# Design review: an antibody Fv against a Paenibacillaceae nitrile hydratase alpha/thiocyanate hydrolase gamma domain-containing protein

Target sequence: MSINQMHMNQIVQRAWEDATFKEKLLADPKAAIKELLGISIPDHIQLTTIEEKLNQYVLVLPPNPSEVVKDTPVAKKGVWH

Starting heavy (HC) and light (LC) chains, each numbered sequentially: VH: QVQLVQSGAEVKKPGASVKVSCKASGYTFTLYLISWVRQAPGQGLEWMGVIDNGGNKLYAQKLQGRVTMTTDTSTSTAYMELRSLRSDDTAVYYCARWDLGKMDVWGQGTTVTVSS VL: DIQMTQSPSSLSASVGDRVTITCRASEDIIFLLSWYQQKPGKAPKLLIYAADNLLTGVPSRFSGSGSGTDFTLTISSLQPEDFATYYCQQYLTTSTFGQGTKLEIK

Folding the sequences together gives this model.
């Protein structure tokens, strides 16, 4: 558990309690977070929201480790996604 | 009137424990995180940890094993207990509310003095 | 833990000056950084969160910038009431504060 995860949990909880916010979050998460929190997420950050549904599965493909430049200590970042 | 009111000053001997309370009012306690921050005399701010309404906790690595943070939702009160006190634990201890990336409301501070 | 190094540790400036204070993180913290003002005997006061978001009620002469590891707090025209100590705080995984910058007004 990290502070960033705890903040994400707060955003999810707000979406459960406010259907209008949930719709905005699913449609445009950066805009929804800016409207709720006043936080402008930088343009180079991509944020995707997916609503979990019964019998729906999401496969997340991490970067190919063999194509990552190894002069940077990135191992922990790749695990956390 | 969003407010965090902390318990009063404490004087302790080395090796003892202290438990500071932080009572919240004016907002829905269970929707926010509570963080604890301390400040030794003449020194900077030191983050101690954070707790959510589900009992998830995260502590500063330096304090692991000596600190316990809890909440009582029926009284809207957060607690921080620091054990095995040393003289360098002498500080003002603050609680603060964390609102979706904002740590904007602070308690008045509780002075804890650890002396032999 | 992620180390936060503030620069300078102290500075003196005149009313009307433009003042900059920097924080450098030992690791990439994206934009998860806040700035605080603290006056003697008082709890810290949040000025800026998420690197550049000014808290409602904080004067517009305060601004924040940066991402990644290098962050800056700017006071565009220093006022007498800005005498204080300033702290940055990162909150990526755990949290740490910078050591503080004491701002003295001549």
């Amino acid at each position: 558990m990290s502070i960033n995860q705890m903040h994400m949990n707060q955003i999810v909880q707000r979406a459960w309690e406010d259907a209008t916010f949930k719709e905005k979050l699913l449609a445009d998460p950066k805009a929804a977070i800016k409207e709720l929190l006043g936080i402008s997420i930088p343009d180079h950050i991509q944020l995707t929201t997916i609503e979990e549904k019964l019998n729906q599965y999401v496969l997340v493909l991490p970067p190919n480790p063999s194509e990552v430049v190894k002069d940077t200590p990135v191992a922990k970042k790749g695990v956390w996604h | 009137q969003v407010q965090l009111v902390q318990s009063g000053a404490e004087v302790k001997k080395p090796g003892a424990s202290v438990k500071v309370s932080c009572k919240a009012s004016g907002y829905t306690f269970t929707l926010y995180l509570i963080s604890w921050v301390r400040q030794a005399p003449g020194q900077g701010l030191e983050w101690m940890g954070v707790i959510d309404n589900g009992g998830n906790k995260l502590y500063a690595q330096k304090l692991q094993g000596r600190v316990t943070m809890t909440t009582d939702t029926s009284t809207s009160t957060a607690y921080m207990e620091l054990r095995s006190l040393r003289s360098d634990d002498t500080a003002v201890y603050y609680c603060a509310r964390w609102d979706l990336g904002k740590m904007d409301v602070w308690g008045q501070g509780t002075t804890v003095t650890v002396s032999s | 833990d992620i180390q936060m190094t503030q620069s300078p540790s102290s500075l003196s400036a005149s009313v009307g000056d433009r003042v900059t204070i920097t924080c450098r993180a030992s690791e990439d913290i994206i934009f998860l950084l806040s700035w605080y003002q603290q006056k003697p005997g008082k709890a810290p006061k949040l000025l800026i969160y998420a690197a550049d978001n000014l808290l409602t009620g904080v004067p517009s002469r305060f601004s924040g910038s940066g991402s990644g590891t290098d962050f800056t707090l700017t006071i565009s025209s220093l006022q007498p009431e800005d005498f204080a100590t300033y702290y940055c705080q990162q909150y990526l995984t755990t949290s740490t504060f910078g050591q503080g910058t004491k701002l003295e007004i001549k």

All structures and effects are computed rather than measured, and come from comparing predicted interfaces.

## HC Asn33, HC Asp58 and HC Glu100

With asparagine in place of HC Leu33, aspartate in place of HC Leu58 and glutamate in place of HC Leu100, predicted binding is far weaker. In the starting design, which remains the template, these leucines lie against the target's Met6 and Gln10, Ser2, and Gln10 and Leu37, respectively. The mutant cannot be placed reliably. Burying polar or charged groups where leucines sat is probably costly, but no single mutation can be blamed.

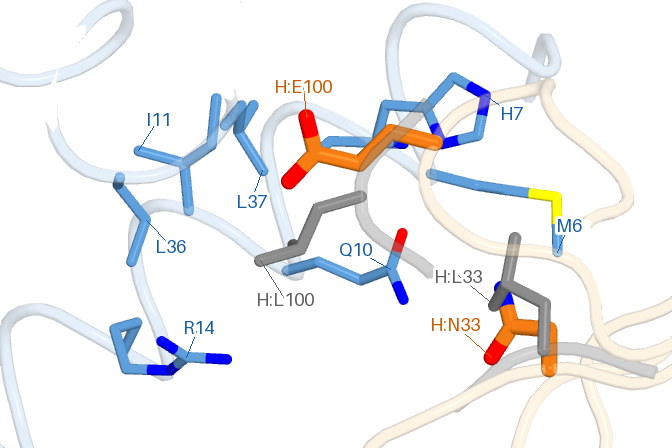
HC Glu100 and Asn33, overlaid on the template's pose near target Met6, Gln10 and Leu37, with old side chains gray, new ones orange and target residues blue. Each close-up shows one of several predicted models, with close polar atoms joined by dashes; the text counts only contacts that most of the models share.

## HC Asn33

Asparagine in place of HC Leu33, on its own, leaves predicted affinity about the same. The polar side chain only grazes target Met6 and Gln10. HC Trp98 gains a hydrogen bond to target His7, perhaps offsetting packing lost at target Ser2 and Ile3. The template keeps leucine.

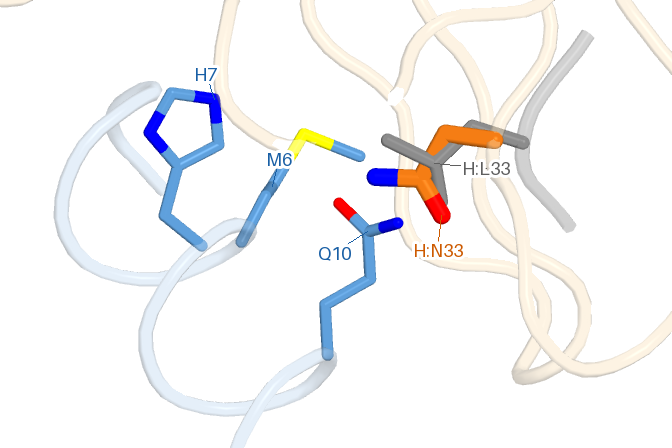
Asparagine in place of HC Leu33, beside target Met6, His7 and Gln10.

## HC Gln33 and LC Thr53

A mutant with glutamine in place of HC Leu33 and threonine in place of LC Asn53 ranks worse and is dropped. The leucine rests on target Met6 and Gln10, while the asparagine skims target Gly38 to Ser40. The new contacts are uncertain. Since HC position 33 tolerates asparagine, polarity there is unlikely to be the whole explanation.

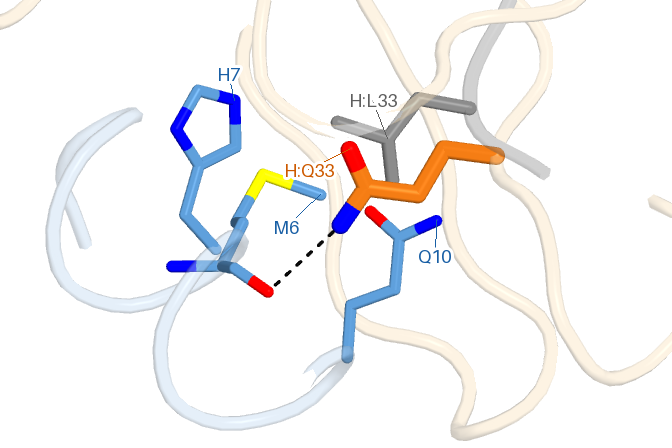
Glutamine in place of HC Leu33, with target Met6, His7 and Gln10.

## HC Pro100 and LC Ile31

Proline in place of HC Leu100, with isoleucine in place of LC Phe31, makes little difference to predicted binding. Proline keeps the leucine's contacts with target Gln10 and Leu37 and adds His7. Isoleucine meets target Ile39, whereas phenylalanine reached Ile41 and Pro42. One set of nonpolar contacts seems to substitute for another, and neither mutation is kept.

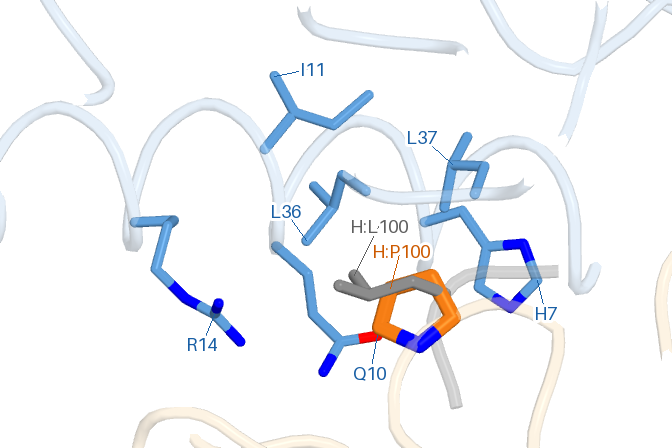
Proline in place of HC Leu100, near target His7, Gln10 and Leu37.

## LC Asp53 and LC Glu95

Aspartate in place of LC Asn53 and glutamate in place of LC Ser95 are together expected to reduce affinity. The original residues lightly brush target Gly38 to Ser40 and target Ile3, respectively, and the mutant has no dependable placement. Neither patch offers a positive charge, so the acids may shed water without compensation. The template stands.

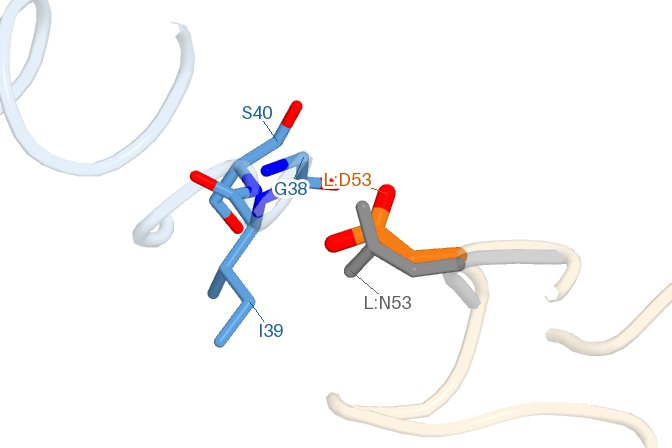
LC Asp53, overlaid on the template's pose beside target Gly38, Ile39 and Ser40.

## HC Asn31

Predicted affinity holds steady with asparagine in place of HC Leu31. Packing against target Gln13 gives way to a backbone hydrogen bond with target Gln10, apparently an even trade on this polar stretch of helix. Leucine stays.

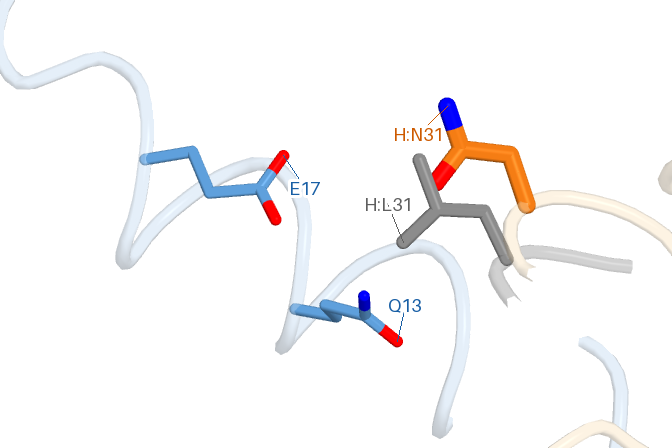
Asparagine in place of HC Leu31, near target Gln13 and Glu17.

## HC Ala30

Alanine in place of HC Thr30 ranks about level with the template and is not adopted. Neither residue makes a lasting contact with the target, which probably explains why the threonine's hydroxyl is dispensable.

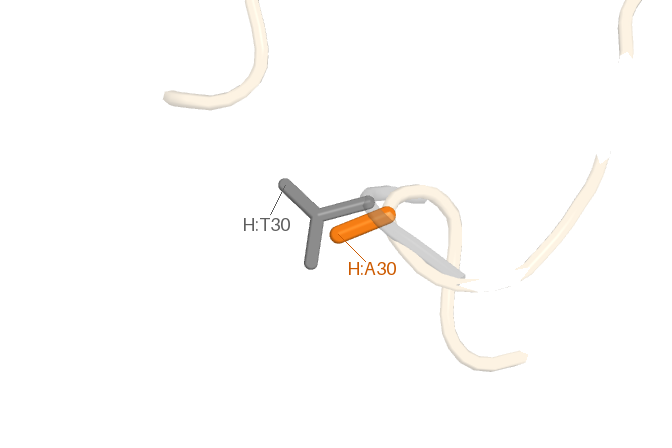
Alanine in place of HC Thr30, with no target residue close enough to draw.

## HC Ile30, HC Val58 and LC Ser93

With isoleucine in place of HC Thr30, valine in place of HC Leu58 and serine in place of LC Thr93, predicted affinity increases. Isoleucine just reaches target Gln13. Valine contacts target Met1 as well as Ser2, so a shorter branched side chain may fit the target's N-terminus more closely. Serine gives up threonine's packing on target Ser2 but retains the main-chain hydrogen bond with Ile3, and HC Trp98 gains a hydrogen bond to target His7. This comparison cannot divide the credit, and all three mutations enter the template.

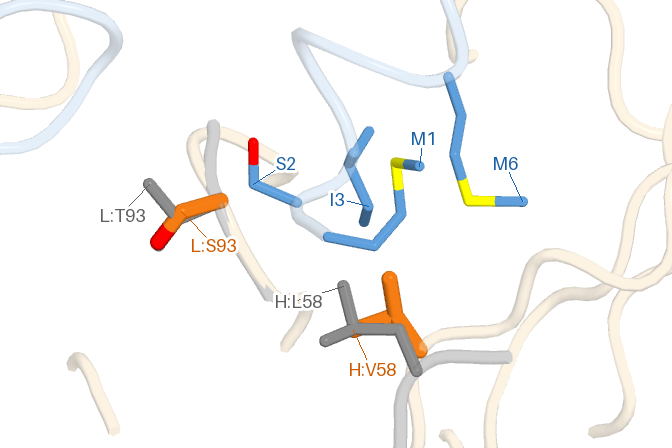
HC Val58 and LC Ser93, with target Met1, Ser2, Ile3 and Met6.

## HC Thr98

Threonine in place of HC Trp98 is predicted to weaken binding greatly. Tryptophan lies against target Ile3 and His7, hydrogen-bonds to His7 and makes a backbone hydrogen bond with Gln10. The mutant's position on the target is unresolved, but threonine is probably too small to replace a ring that offers both a broad surface and a hydrogen-bond donor. Tryptophan is retained.

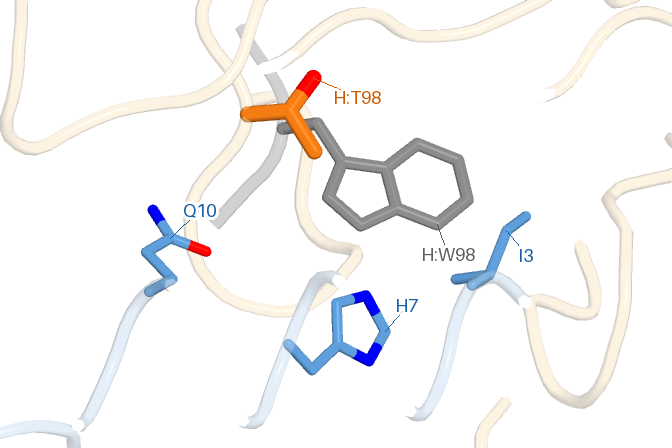
Threonine in place of HC Trp98, with target Ile3, His7 and Gln10.

## HC Pro99, LC Tyr92 and LC Leu94

Combining proline in place of HC Asp99, tyrosine in place of LC Leu92 and leucine in place of LC Thr94 ranks far worse. The original residues make only glancing contacts, the first with target Gln10 and the others around target Ile3, and no trustworthy arrangement emerges for the mutant. Proline may distort the loop carrying HC Trp98, or the larger LC residues may crowd the target helix. None is kept.

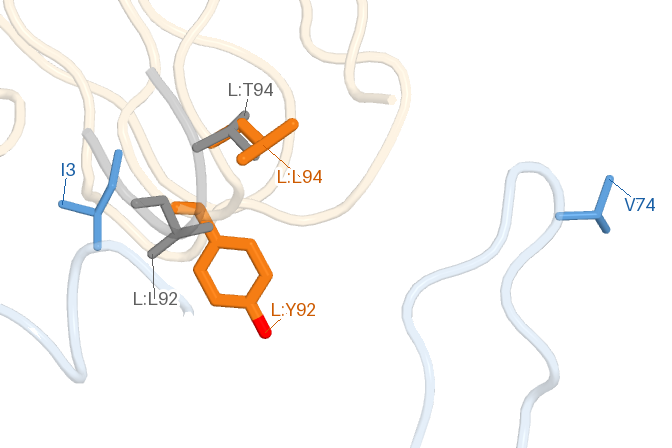
LC Tyr92 and Leu94, with target Ile3 and Val74.

## HC Lys31, HC Thr51 and LC Pro27

Lysine in place of HC Leu31, threonine in place of HC Ile51 and proline in place of LC Glu27 leave predicted binding essentially unchanged. Lysine loses the leucine's packing on target Gln13 and its backbone hydrogen bond to Gln10, and HC Leu100 also loses its bond to that glutamine. HC position 51 still grazes target Met6, and LC position 27 stays out of steady contact. The contacts do not explain why these losses cost so little. The template is unchanged.

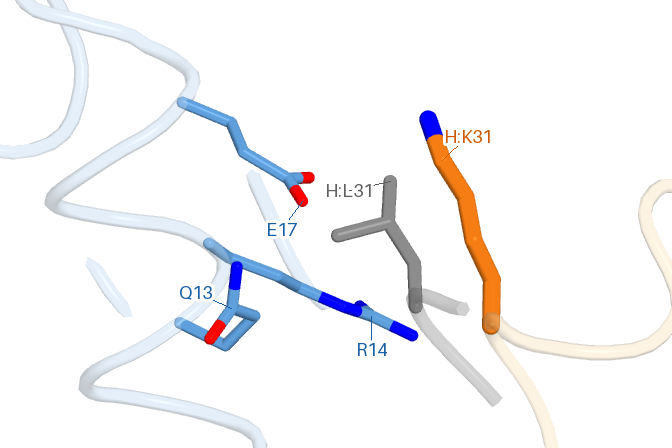
Lysine in place of HC Leu31, near target Gln13, Arg14 and Glu17.

## HC Val51 and HC Phe100

Valine in place of HC Ile51, with phenylalanine in place of HC Leu100, is expected to enhance affinity. Phenylalanine keeps the contacts with target His7, Gln10 and Leu37 and adds Ile11 and Leu36, while giving up Ile39 and a backbone hydrogen bond to Gln10. Valine, like isoleucine, hardly reaches target Met6. Elsewhere, HC Ile30 meets target Glu17, while HC Trp98 and LC Tyr91 lose packing on target His7. The ring plausibly fills a hydrophobic recess between target helices, though its effect is not isolated. Both mutations carry forward.

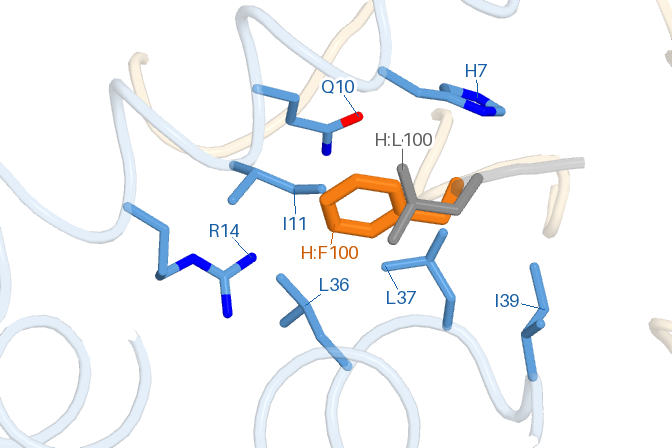
Phenylalanine in place of HC Leu100, among target His7, Gln10, Ile11, Leu36 and Leu37.

## HC Leu58

Predicted affinity decreases with leucine back in place of HC Val58. Valine touches target Met1, Ser2 and Met6, whereas leucine touches Ser2 and Ile3. Farther away, HC Ile30 and Leu31 lose packing around target Arg14 and Glu17, while the LC gains contacts with target Ile41 and Ile45. The longer side chain may shift the whole Fv. This single reversal supports valine, which stays.

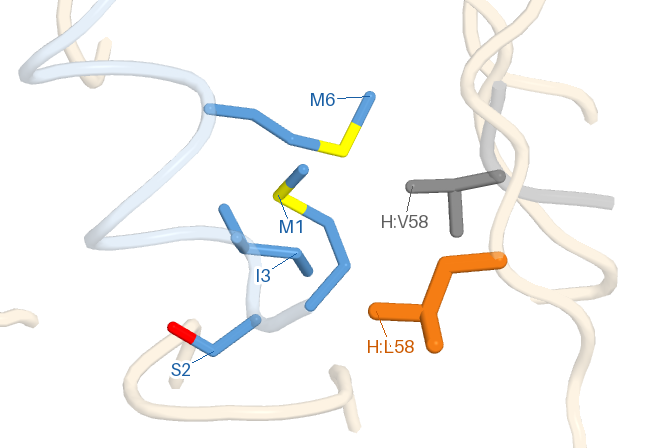
Leucine in place of HC Val58, beside target Met1, Ser2, Ile3 and Met6.

## HC Gln32 and HC Ile51

With glutamine in place of HC Tyr32 and isoleucine in place of HC Val51, predicted binding is weaker. Tyrosine brushes target Gln10 and Arg14, glutamine only Gln10, and HC position 51 remains marginal at target Met6. HC Ile30 and Leu31 again lose packing around target Arg14 and Glu17. Either mutated position might support the neighbouring loops, and the template keeps both residues.

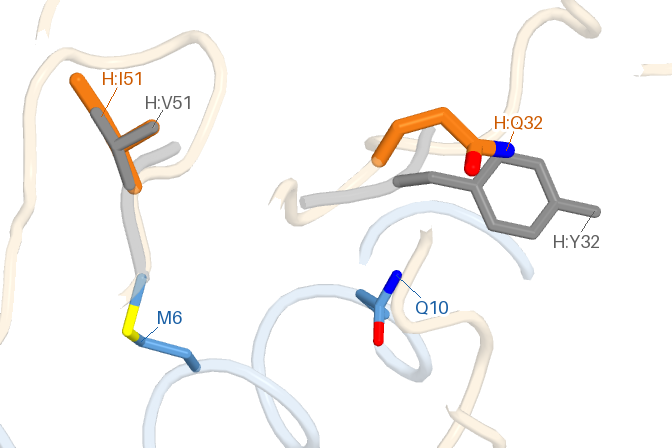
HC Gln32 and Ile51 near target Met6 and Gln10, with the template overlaid on the mutant's pose.

## HC Leu30

Leucine in place of HC Ile30 has no clear effect on predicted affinity. The contact moves from target Glu17 to Gln13, one helical turn away, suggesting that this position need not reach Glu17 specifically. Isoleucine remains.

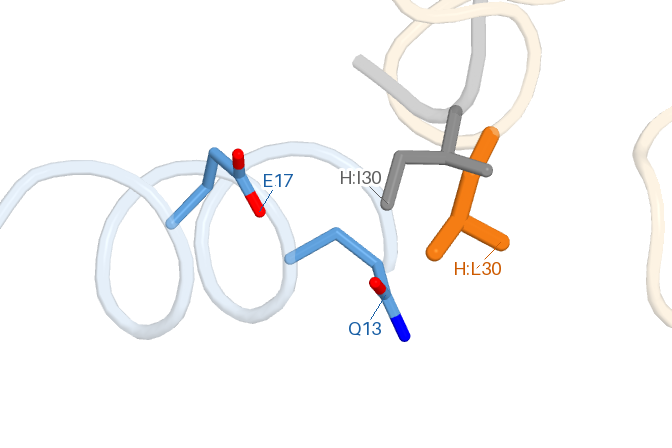
Leucine in place of HC Ile30, with target Gln13 and Glu17.

## LC Leu31

Leucine in place of LC Phe31 is predicted to strengthen binding and joins the template. Phenylalanine rests on target Ile39, while leucine has no persistent target contact, so the benefit appears indirect. LC Leu32 takes over at Ile39, HC Lys102 hydrogen-bonds to the backbone of target Leu36, and HC Trp98 regains packing on target His7. Removing the ring may let these residues settle closer.

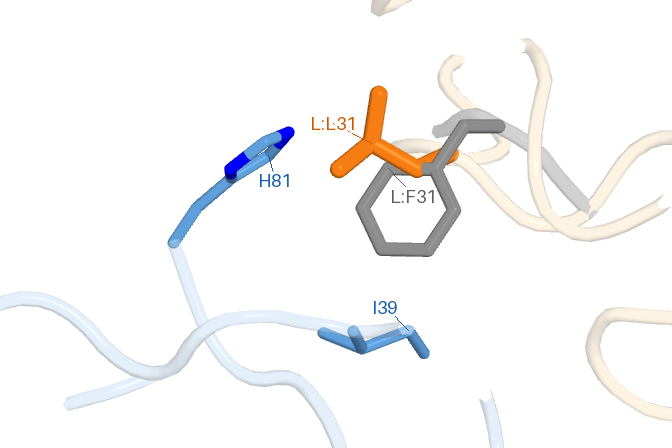
Leucine in place of LC Phe31, with target Ile39 and His81.

## HC Ile33, HC Leu52 and LC Arg93

With isoleucine in place of HC Leu33, leucine in place of HC Asp52 and arginine in place of LC Ser93, predicted affinity decreases sharply. Isoleucine preserves the contacts with target Met6 and Gln10, and leucine extends from target Met6 to Gln5 and Asn9. Arginine, however, loses the main-chain hydrogen bond to target Ile3 and merely skims Asn4. HC Trp47 also leaves target Ile3, and HC Asn56 and Val58 leave target Met1. The added packing apparently cannot repay a disturbed hold on the N-terminus, and the mutant is set aside.

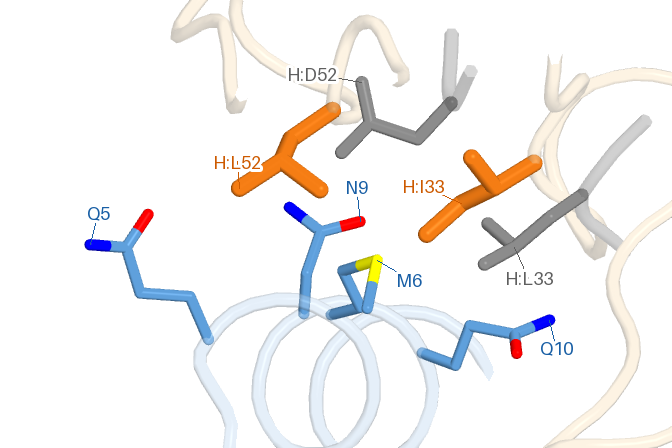
HC Ile33 and Leu52, with target Gln5, Met6, Asn9 and Gln10.

## HC Ser101 and LC Met94

Serine in place of HC Gly101, paired with methionine in place of LC Thr94, ranks much worse. Glycine's backbone hydrogen bond to target His7 is replaced by serine's packing and hydrogen bonding at target Leu37. Methionine, like threonine, scarcely meets target Ile3. New backbone bonds form elsewhere, but HC Lys102 loses its bond to target Leu36 and HC Ile30 leaves target Glu17. A side chain at HC position 101 may reshape the loop, although methionine could share the blame. Neither is adopted.

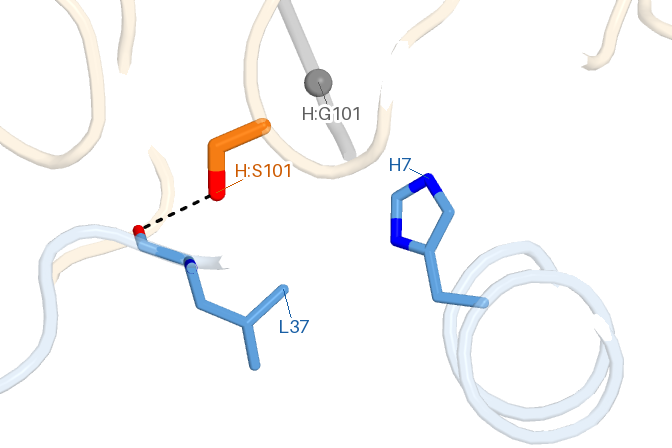
Serine in place of HC Gly101, with target His7 and Leu37.

## The final design and what the predictions favor

The best design overall: VH: QVQLVQSGAEVKKPGASVKVSCKASGYTFILYLISWVRQAPGQGLEWMGVVDNGGNKVYAQKLQGRVTMTTDTSTSTAYMELRSLRSDDTAVYYCARWDFGKMDVWGQGTTVTVSS VL: DIQMTQSPSSLSASVGDRVTITCRASEDIILLLSWYQQKPGKAPKLLIYAADNLLTGVPSRFSGSGSGTDFTLTISSLQPEDFATYYCQQYLSTSTFGQGTKLEIK

It carries HC Ile30, Val51, Val58 and Phe100 with LC Leu31 and Ser93. It ranks far better than the start, and its interface is predicted with moderate confidence.

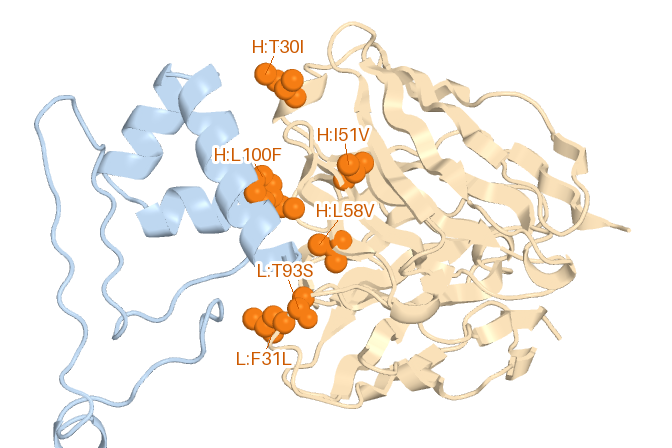
The final complex, with the target pale blue, the binder pale orange and side chains that differ from the start as orange spheres.

The predictions favor an interface centred on the third HC binding loop. Tryptophan at HC 98 covers target Ile3 and His7, and a hydrophobic residue at HC 100, phenylalanine in the best design, reaches target Ile11, Leu36 and Leu37. Around them, HC Asp99 forms a salt bridge with target Arg14, while HC Gly101 and Lys102 hydrogen-bond to target His7 and Leu36, respectively.

At the target's N-terminus, they favor compact residues: valine at HC 58 and a small side chain at LC 93 that preserves the main-chain bond to target Ile3. Leucine is preferred to phenylalanine at LC 31, while HC 30 and 31 tolerate some variety.

The clearest change to avoid is shrinking HC Trp98. Combined mutants also argue, less specifically, against new charges beside uncharged target patches, bulkier residues at LC 92 to 94, and replacing HC Asp99 or Gly101.